# Nanobody changes against a DUF2442 protein

The target is a DUF2442 domain-containing protein from Leptolyngbyaceae, and the sequence used here may be just one domain of it.

Target sequence: MKLNEAVAVRYRRETKAVVVSFADGSQSSWPVRLLEMTKRTDDGYVAIAPNDDELSAVELFGSDAIVWDELGQIFRIEDLQNHIYGRKAWMESLSASVVS

The site lies mostly on the target's strands. It offers hydrophobic side chains (Phe61, Val67 and Ile74), along with acidic ones (Glu59, Asp64, Asp69, Glu70 and Glu78) and the basic Arg76.

The binder is a nanobody, whose framework carries the variable loops CDR1, CDR2 and CDR3.

Starting sequence: DVQLQESGGGSVQAGGSLTLSCTASGLDLKDRVVGWYRQAPGKERELIATILLKGSTNYKDSVQGRFIITRDNTGDNTKSTVTLQMNRLKPEDTAVYYCNTKRKGSTTETWGQGTRVTVSS

A model of the two together, with the target as the first chain:
Amino acid sequence: MKLNEAVAVRYRRETKAVVVSFADGSQSSWPVRLLEMTKRTDDGYVAIAPNDDELSAVELFGSDAIVWDELGQIFRIEDLQNHIYGRKAWMESLSASVVS
Amino acid sequence: DVQLQESGGGSVQAGGSLTLSCTASGLDLKDRVVGWYRQAPGKERELIATILLKGSTNYKDSVQGRFIITRDNTGDNTKSTVTLQMNRLKPEDTAVYYCNTKRKGSTTETWGQGTRVTVSS
């Protein structure tokens, strides 16, 4: 068993954040607003804004990723731990948002 | 019981390409989240590519832009195959590659034997 294996995930409505619990008893939390939430269309990706009920359906994929099957979203836990919340363009928009 | 079967591994020179395939017995992959993992000698198994029911994909940074995960649902047959197209291979891609799937209504995790990929410089 890995030292810091993810063992559970949940969505917290009060903070609008996803929380991952690890085997060593630690937790990590990420506000959903940081995550690139999109759906695929013929012309590319379009942003979506899921409601609390949709976000509550988050599950683990193995010990390595969190998924929202109905939303078509997946985030690798290693990426989240490294502050990677989406594709390159999304990440650039987060760091560049001050100039809007 | 679900059995996953990986194929398509082999030896290739750096810069080359390989296509891995994943099939399952006991279920159809078309309705499942499927992930490709790899394990290099002396390292932990890592998730490198994932495809969801609706075709959304996610990649580890080290393979982004070089590897492509797809679900093949062509033909009359109802079996889906999930593939990993690996391009511009590097020696650090040398590993045993495994597929795995999230099963509805089950907490059982099953790993196949994997398929070995060796990339020589």

Residues are numbered sequentially along each chain, not by an antibody scheme. All structures and outcomes here are computed predictions, with nothing measured in the lab. Each mutant is made from and compared with the baseline, the best design so far. Changed residues always belong to the binder.

## Ser56 to Gly and Asn58 to Pro

In CDR2, Ser56 hydrogen-bonds to the backbone of target Gly72, and Asn58 rests against target Ile74 and Arg76. Predicted binding is greatly reduced, and the mutant has no reliable placement on the target. Glycine loosens a backbone, while proline constrains it and removes an amide hydrogen, so together they may distort this stretch.

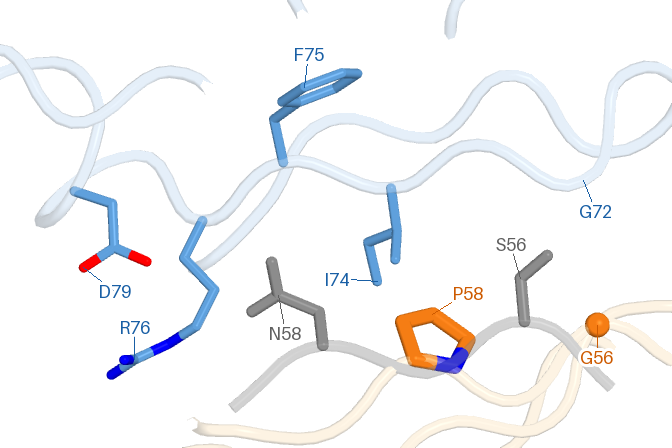
Ser56 to Gly and Asn58 to Pro, with old side chains in gray, new ones in orange, and target residues including Gly72, Ile74 and Arg76 in blue. Dashes in these pictures mark polar contacts in a single prediction; the text counts only contacts that most of the models share.

## Thr101 to Ile and Lys102 to Tyr

In CDR3, Thr101 only grazes target Phe61, whereas Lys102 lies against that ring and forms a salt bridge with target Glu59. The mutant has lower predicted affinity. Ile101 stays marginal, and Tyr102 meets target Phe61 and Val67 but cannot make the salt bridge. The added hydrophobic contact probably fails to repay the lost charge pair.

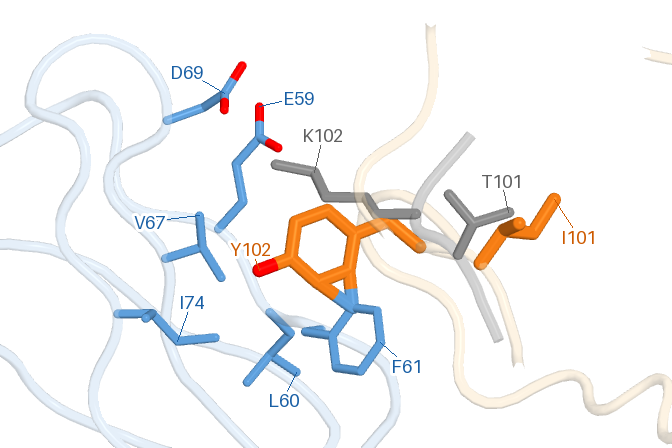
Thr101 to Ile and Lys102 to Tyr beside target Glu59, Phe61 and Val67.

## Asn58 to Thr and Tyr59 to Asn

Asn58 contacts target Ile74 and Arg76, while Tyr59 just brushes that arginine. Predicted binding is reduced. Thr58 keeps only the Ile74 contact, Asn59 has no lasting partner, and binder Leu47 loses its backbone hydrogen bond to Arg76. A looser hold on the arginine is a likely cause.

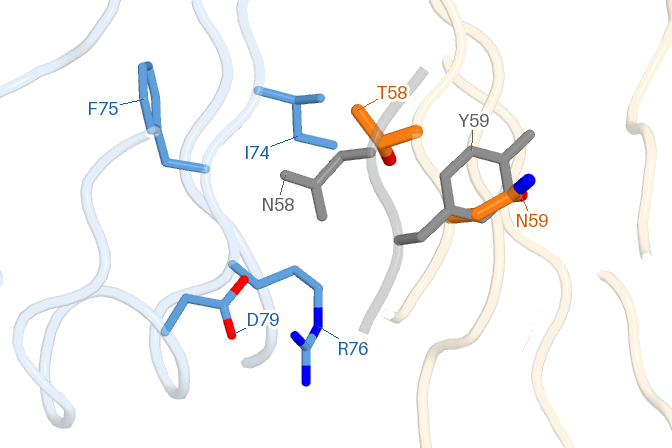
Asn58 to Thr and Tyr59 to Asn near target Ile74 and Arg76.

## Val34 to Trp and Lys102 to Trp

Val34 in CDR1 scarcely reaches target Phe61, and Lys102 touches that ring while pairing with target Glu59. Predicted affinity is far lower. No trustworthy bound structure emerges, but tryptophan cannot supply the salt bridge, and its bulk may crowd the interface or the nanobody's own fold.

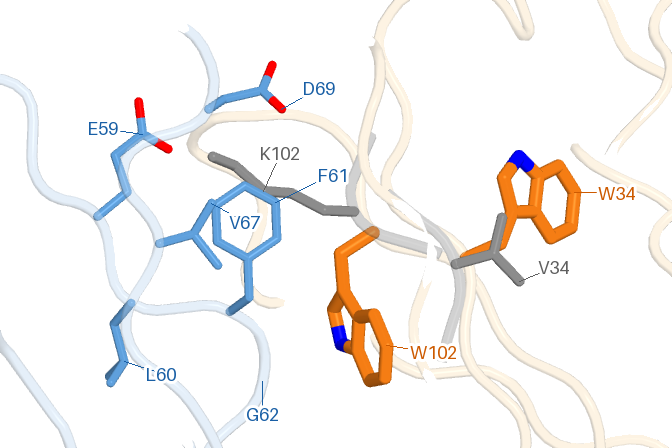
Val34 to Trp and Lys102 to Trp with target Glu59, Phe61 and Val67.

## Leu52 to Ala and Tyr59 to His

Leu52 nestles against target Val67, Gly72, Gln73 and Ile74, and Tyr59 makes glancing contact with target Arg76. These changes reduce predicted binding and leave the binder's position uncertain. Alanine is plausibly too short to cover the patch that leucine fills, though the histidine may also contribute.

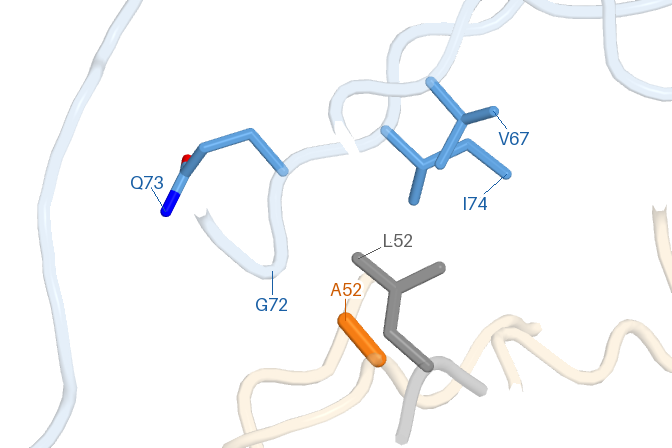
Leu52 to Ala with target Val67, Gly72, Gln73 and Ile74.

## Leu52 to Val and Thr101 to Pro

Leu52 covers the patch around target Val67 and Ile74, while Thr101 sits at the fringe of target Phe61. Predicted binding is sharply reduced, with no dependable complex to inspect. Valine has less reach than leucine, and proline may bend CDR3 right beside the binder's salt-bridging Lys102.

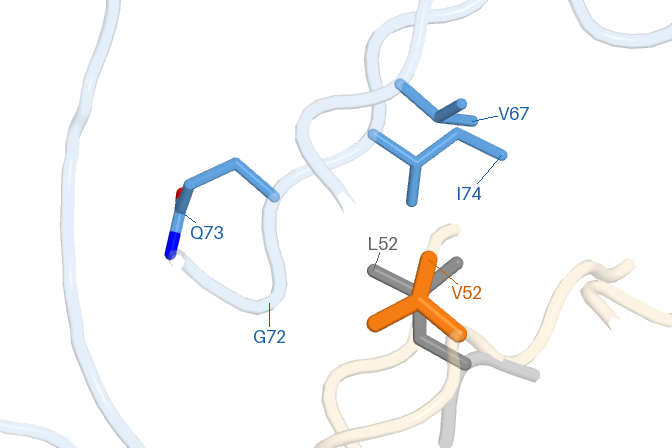
Leu52 to Val beside target Val67, Gly72, Gln73 and Ile74.

## Leu52 to Phe and Lys54 to Ser

Leu52 spans target Val67 and the stretch from Gly72 to Ile74, and Lys54 lightly touches target Glu70. The result is lower predicted affinity. Phe52 keeps that stretch but loses Val67, and Ser54 makes no consistent contact. New hydrogen bonds from binder Tyr37 and Asn58 do not compensate, perhaps because a flat ring fits this patch less well than leucine.

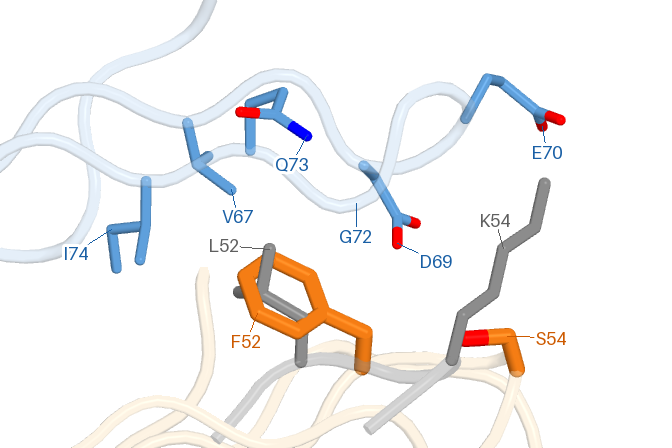
Leu52 to Phe and Lys54 to Ser near target Val67, Glu70 and Ile74.

## Lys54 to Arg and Asn58 to Leu

Lys54 is at the edge of target Glu70, and Asn58 lies against target Ile74 and Arg76. Predicted binding is reduced. Arg54 remains peripheral, and Leu58 touches only Ile74. Binder Leu47 loses its hydrogen bond to target Arg76, and binder Lys102 its salt bridge to target Glu59. As with threonine at position 58, lost contact with Arg76 may be part of the cost.

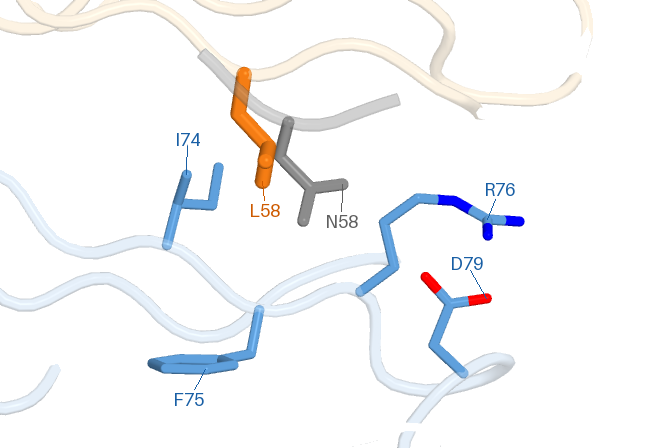
Asn58 to Leu with target Ile74, Phe75 and Arg76.

## Gly35 to Lys and Tyr59 to Thr

Both original residues make only faint contact, Gly35 with target Phe61 and Tyr59 with target Arg76. Predicted affinity is much lower, and the binder cannot be placed with confidence. There may be no room for a long, charged side chain where glycine sits near Phe61, although losing the tyrosine could matter too.

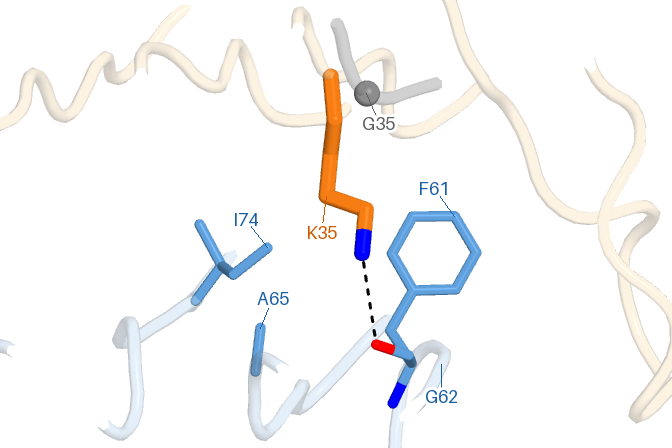
Gly35 to Lys near target Phe61, Gly62, Ala65 and Ile74.

## Val34 to Leu and Gly55 to Asp

Val34 skims target Phe61, and the backbone of Gly55 hydrogen-bonds to target Arg40. Predicted binding is essentially unchanged, so the baseline stays. Leu34 remains marginal, and Asp55 hardly reaches Arg40. Target Arg76 gains hydrogen bonds from binder Asn58 and Tyr59 while losing its bond to binder Leu47 and its packing with binder Lys60. These exchanges may roughly cancel.

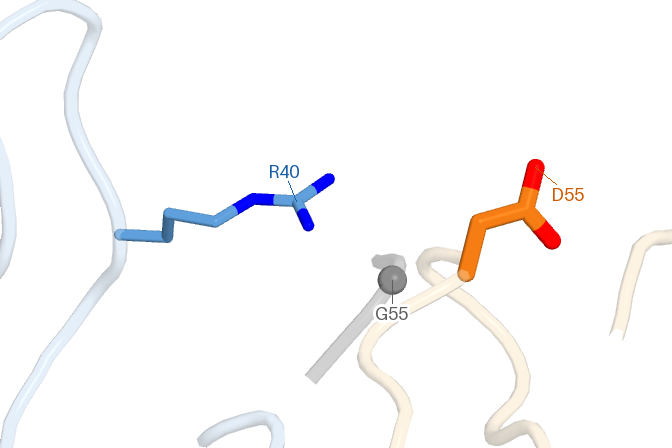
Gly55 to Asp beside target Arg40.

## Val33 to Ile and Ser56 to Ala

Val33 in CDR1 leans on target Phe61, and Ser56 hydrogen-bonds to the backbone of target Gly72. Predicted binding is greatly improved, and both changes enter the baseline.

Ile33 still meets Phe61, while Ala56 rests against Gly72 without the hydrogen bond. Binder Asn58 gains a hydrogen bond to the backbone of target Ile74, and binder Asn100 and Lys104 now contact target Phe61 and Asp69, respectively. A larger hydrophobic group at 33 and a smaller side chain at 56 may let the loops settle more snugly, but this comparison cannot divide the credit.

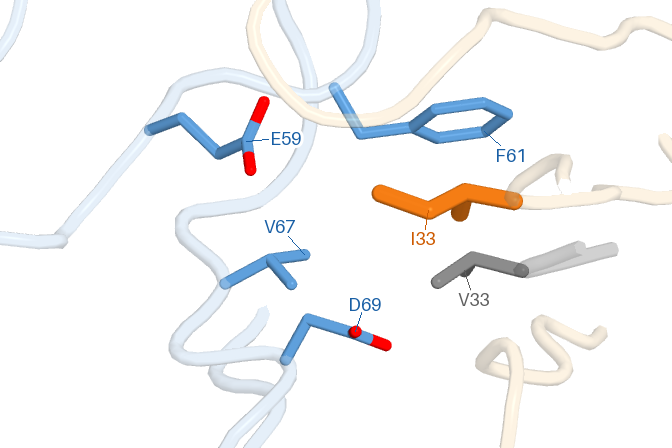
Val33 to Ile with target Glu59, Phe61, Val67 and Asp69.

## Ile33 to Ala and Asn100 to His

Both residues touch target Phe61 in the new baseline. Replacing them lowers predicted affinity. Ala33 and His100 still reach the ring, and binder Thr50 joins them, but binder Tyr37 loses that contact. Hydrogen bonds from binder Leu53 to target Asp69 and from binder Asn58 to target Ile74 also disappear. Redistributing bulk around Phe61 seems to unsettle the wider interface.

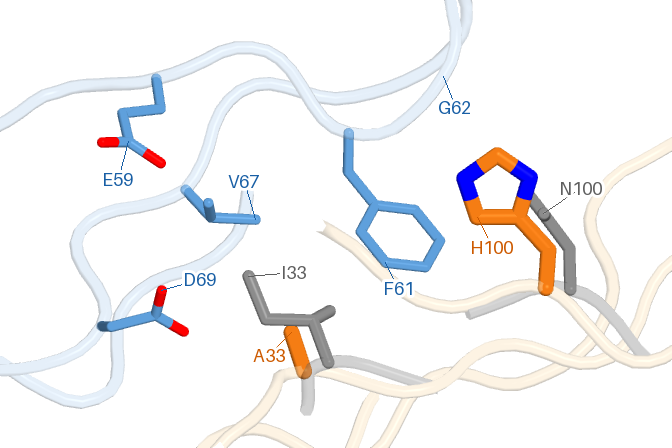
Ile33 to Ala and Asn100 to His around target Phe61, Gly62 and Val67.

## Thr50 to Asp and Leu53 to Lys

Thr50 sits against target Ile74, and Leu53 both touches target Asp69 and hydrogen-bonds to it through the backbone. Predicted binding is strongly reduced, even though Asp50 forms a salt bridge with target Arg76 and Lys53 pairs with target Asp69 and Glu70.

The backbone bond at 53 is gone, binder Leu47 leaves target Phe61 and Asp64, and binder Leu52 leaves target Val67. The new charge pairs probably cannot repay this lost packing and the cost of stripping water from an aspartate beside Ile74.

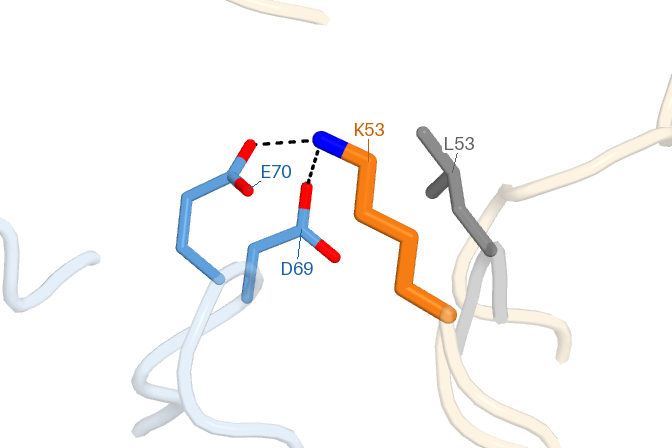
Leu53 to Lys beside target Asp69 and Glu70.

## Ile33 to Leu and Glu109 to Tyr

Ile33 contacts target Phe61, and Glu109 in CDR3 hydrogen-bonds to the backbone of target Gly62. Predicted affinity is higher, so both changes join Ala56 in the baseline.

Leu33 reaches target Asp69 as well as Phe61. Tyr109 preserves the hydrogen bond and adds packing against Phe61 and Gly62. The pair likely helps by covering more surface while keeping the polar link, and removing a negative charge near an acidic site may help too.

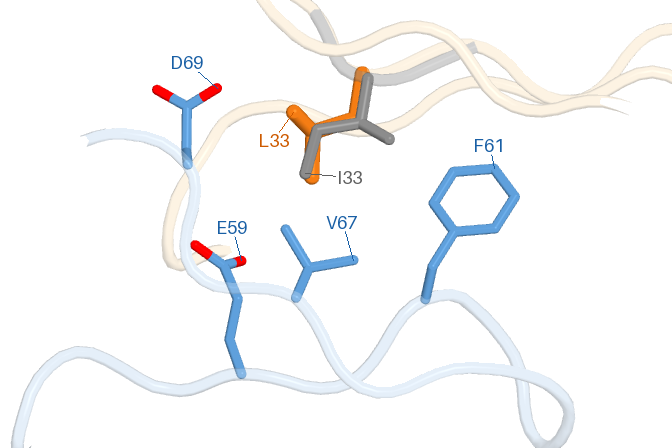
Ile33 to Leu with target Glu59, Phe61, Val67 and Asp69.

## Leu33 to Ala and Leu52 to Phe

Leu33 touches target Phe61 and Asp69, while Leu52 now contacts target Val67, Asp69, Gly72 and Ile74. The mutant's predicted affinity is far lower. Ala33 retains Phe61 and makes a backbone hydrogen bond to Asp69, and Phe52 trades Asp69 for target Gln73. The whole binder shifts, moving its Leu47 from target Phe61 and Asp64 onto Ile74 and Arg76. Shrinking one leucine while enlarging the other apparently spoils the match in shape.

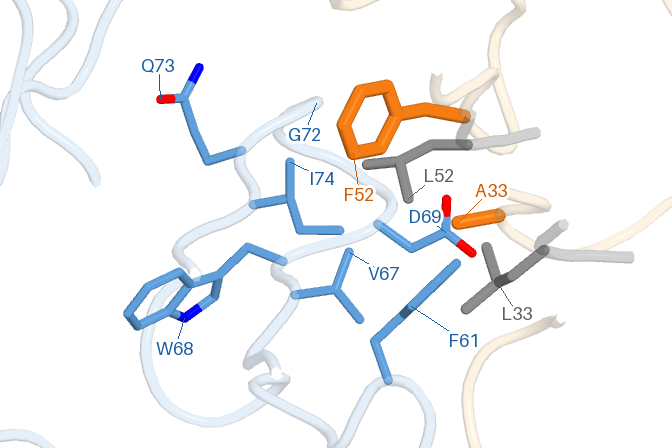
Leu33 to Ala and Leu52 to Phe near target Phe61, Val67, Asp69 and Ile74.

## Leu33 to Lys and Gly105 to Trp

Leu33 lies against target Phe61 and Asp69, and the backbone of Gly105 hydrogen-bonds to target Glu59. Predicted binding is greatly reduced. Lys33 forms salt bridges with Glu59 and Asp69, but Trp105 finds no stable contact. Binder Lys102 loses its own bridge to Glu59, and binder Leu53 its backbone bond to Asp69. The new lysine may compete for acids that are already engaged, while tryptophan may disturb a loop shape that suits glycine.

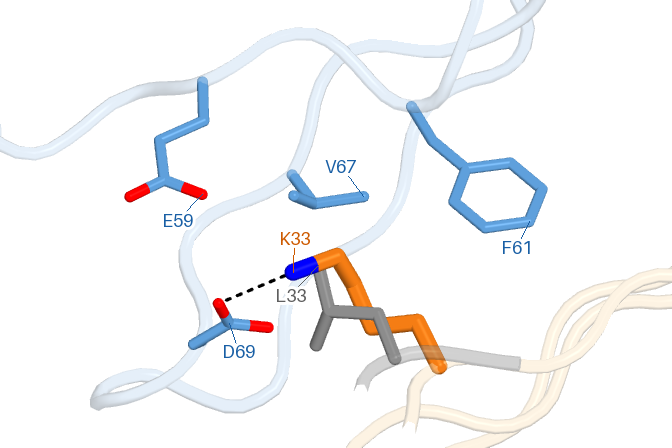
Leu33 to Lys among target Glu59, Phe61, Val67 and Asp69.

## Leu33 to Val and Tyr109 to Glu

Leu33 contacts target Phe61 and Asp69, and Tyr109 covers target Phe61 and Gly62. With the starting residues restored at both positions, predicted affinity is much lower. Val33 touches only Phe61, and Glu109 merely brushes target Gly62 and Ser63. Binder Leu47 and Asn58 lose hydrogen bonds, and binder Lys104 loses its packing on Asp69. Since Ala56 is still present, that change alone seems insufficient to explain the earlier gains.

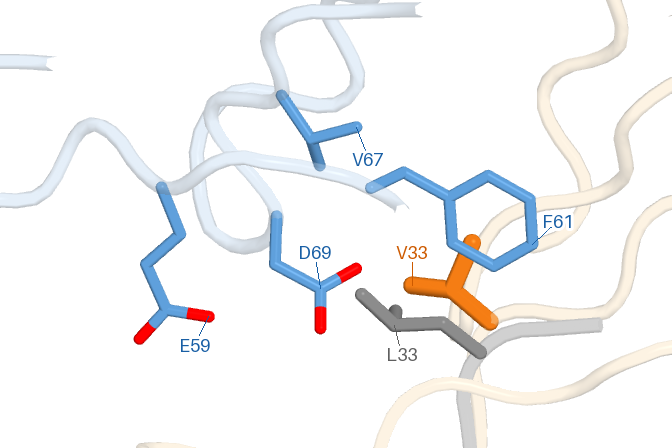
Leu33 to Val with target Glu59, Phe61, Val67 and Asp69.

## The final design

The best design carries Val33 to Leu, Ser56 to Ala and Glu109 to Tyr, and its predicted binding is greatly improved over the start. Its interface is modelled with confidence.

Final sequence: DVQLQESGGGSVQAGGSLTLSCTASGLDLKDRLVGWYRQAPGKERELIATILLKGATNYKDSVQGRFIITRDNTGDNTKSTVTLQMNRLKPEDTAVYYCNTKRKGSTTYTWGQGTRVTVSS

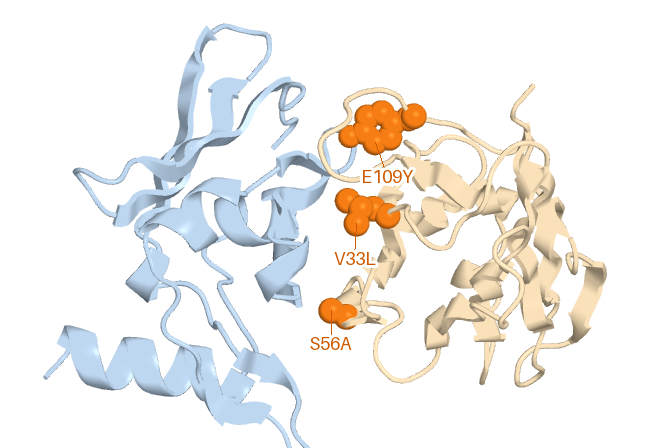
The whole final complex, with the target in pale blue, the binder in pale orange, and side chains that differ from the start as orange spheres.

## What this target wants from a binder

The predictions favor surrounding target Phe61, here with binder Leu33, Asn100, Lys102 and Tyr109 and the framework residues Tyr37 and Leu47. The better designs have leucine or isoleucine at 33, and the best has tyrosine at 109, which both packs and hydrogen-bonds. Because the changes come in pairs, preferences at single positions remain inferences.

Across target Val67, Gly72 and Ile74, the favored binder surface has an uncharged Thr50, a medium-sized aliphatic Leu52 and a small Ala56. Binder Asn58 suits the boundary, bonding to the backbone of target Ile74 while touching Arg76.

The target's acids take polar partners. Binder Lys102 and the Gly105 backbone engage target Glu59, and binder Tyr37 bonds to target Asp64. Binder Lys54, Lys104 and the Leu53 backbone share target Asp69 and Glu70, and binder Lys60 pairs with target Glu78.

The predictions disfavor mutants that resize binder Leu52, replace Asn58 or Lys102, put proline at 58 or 101, or add bulk at Gly35 or Gly105. They also disfavor those with new charges at 33, 50 and 53, where extra salt bridges come at the expense of existing packing and backbone hydrogen bonds.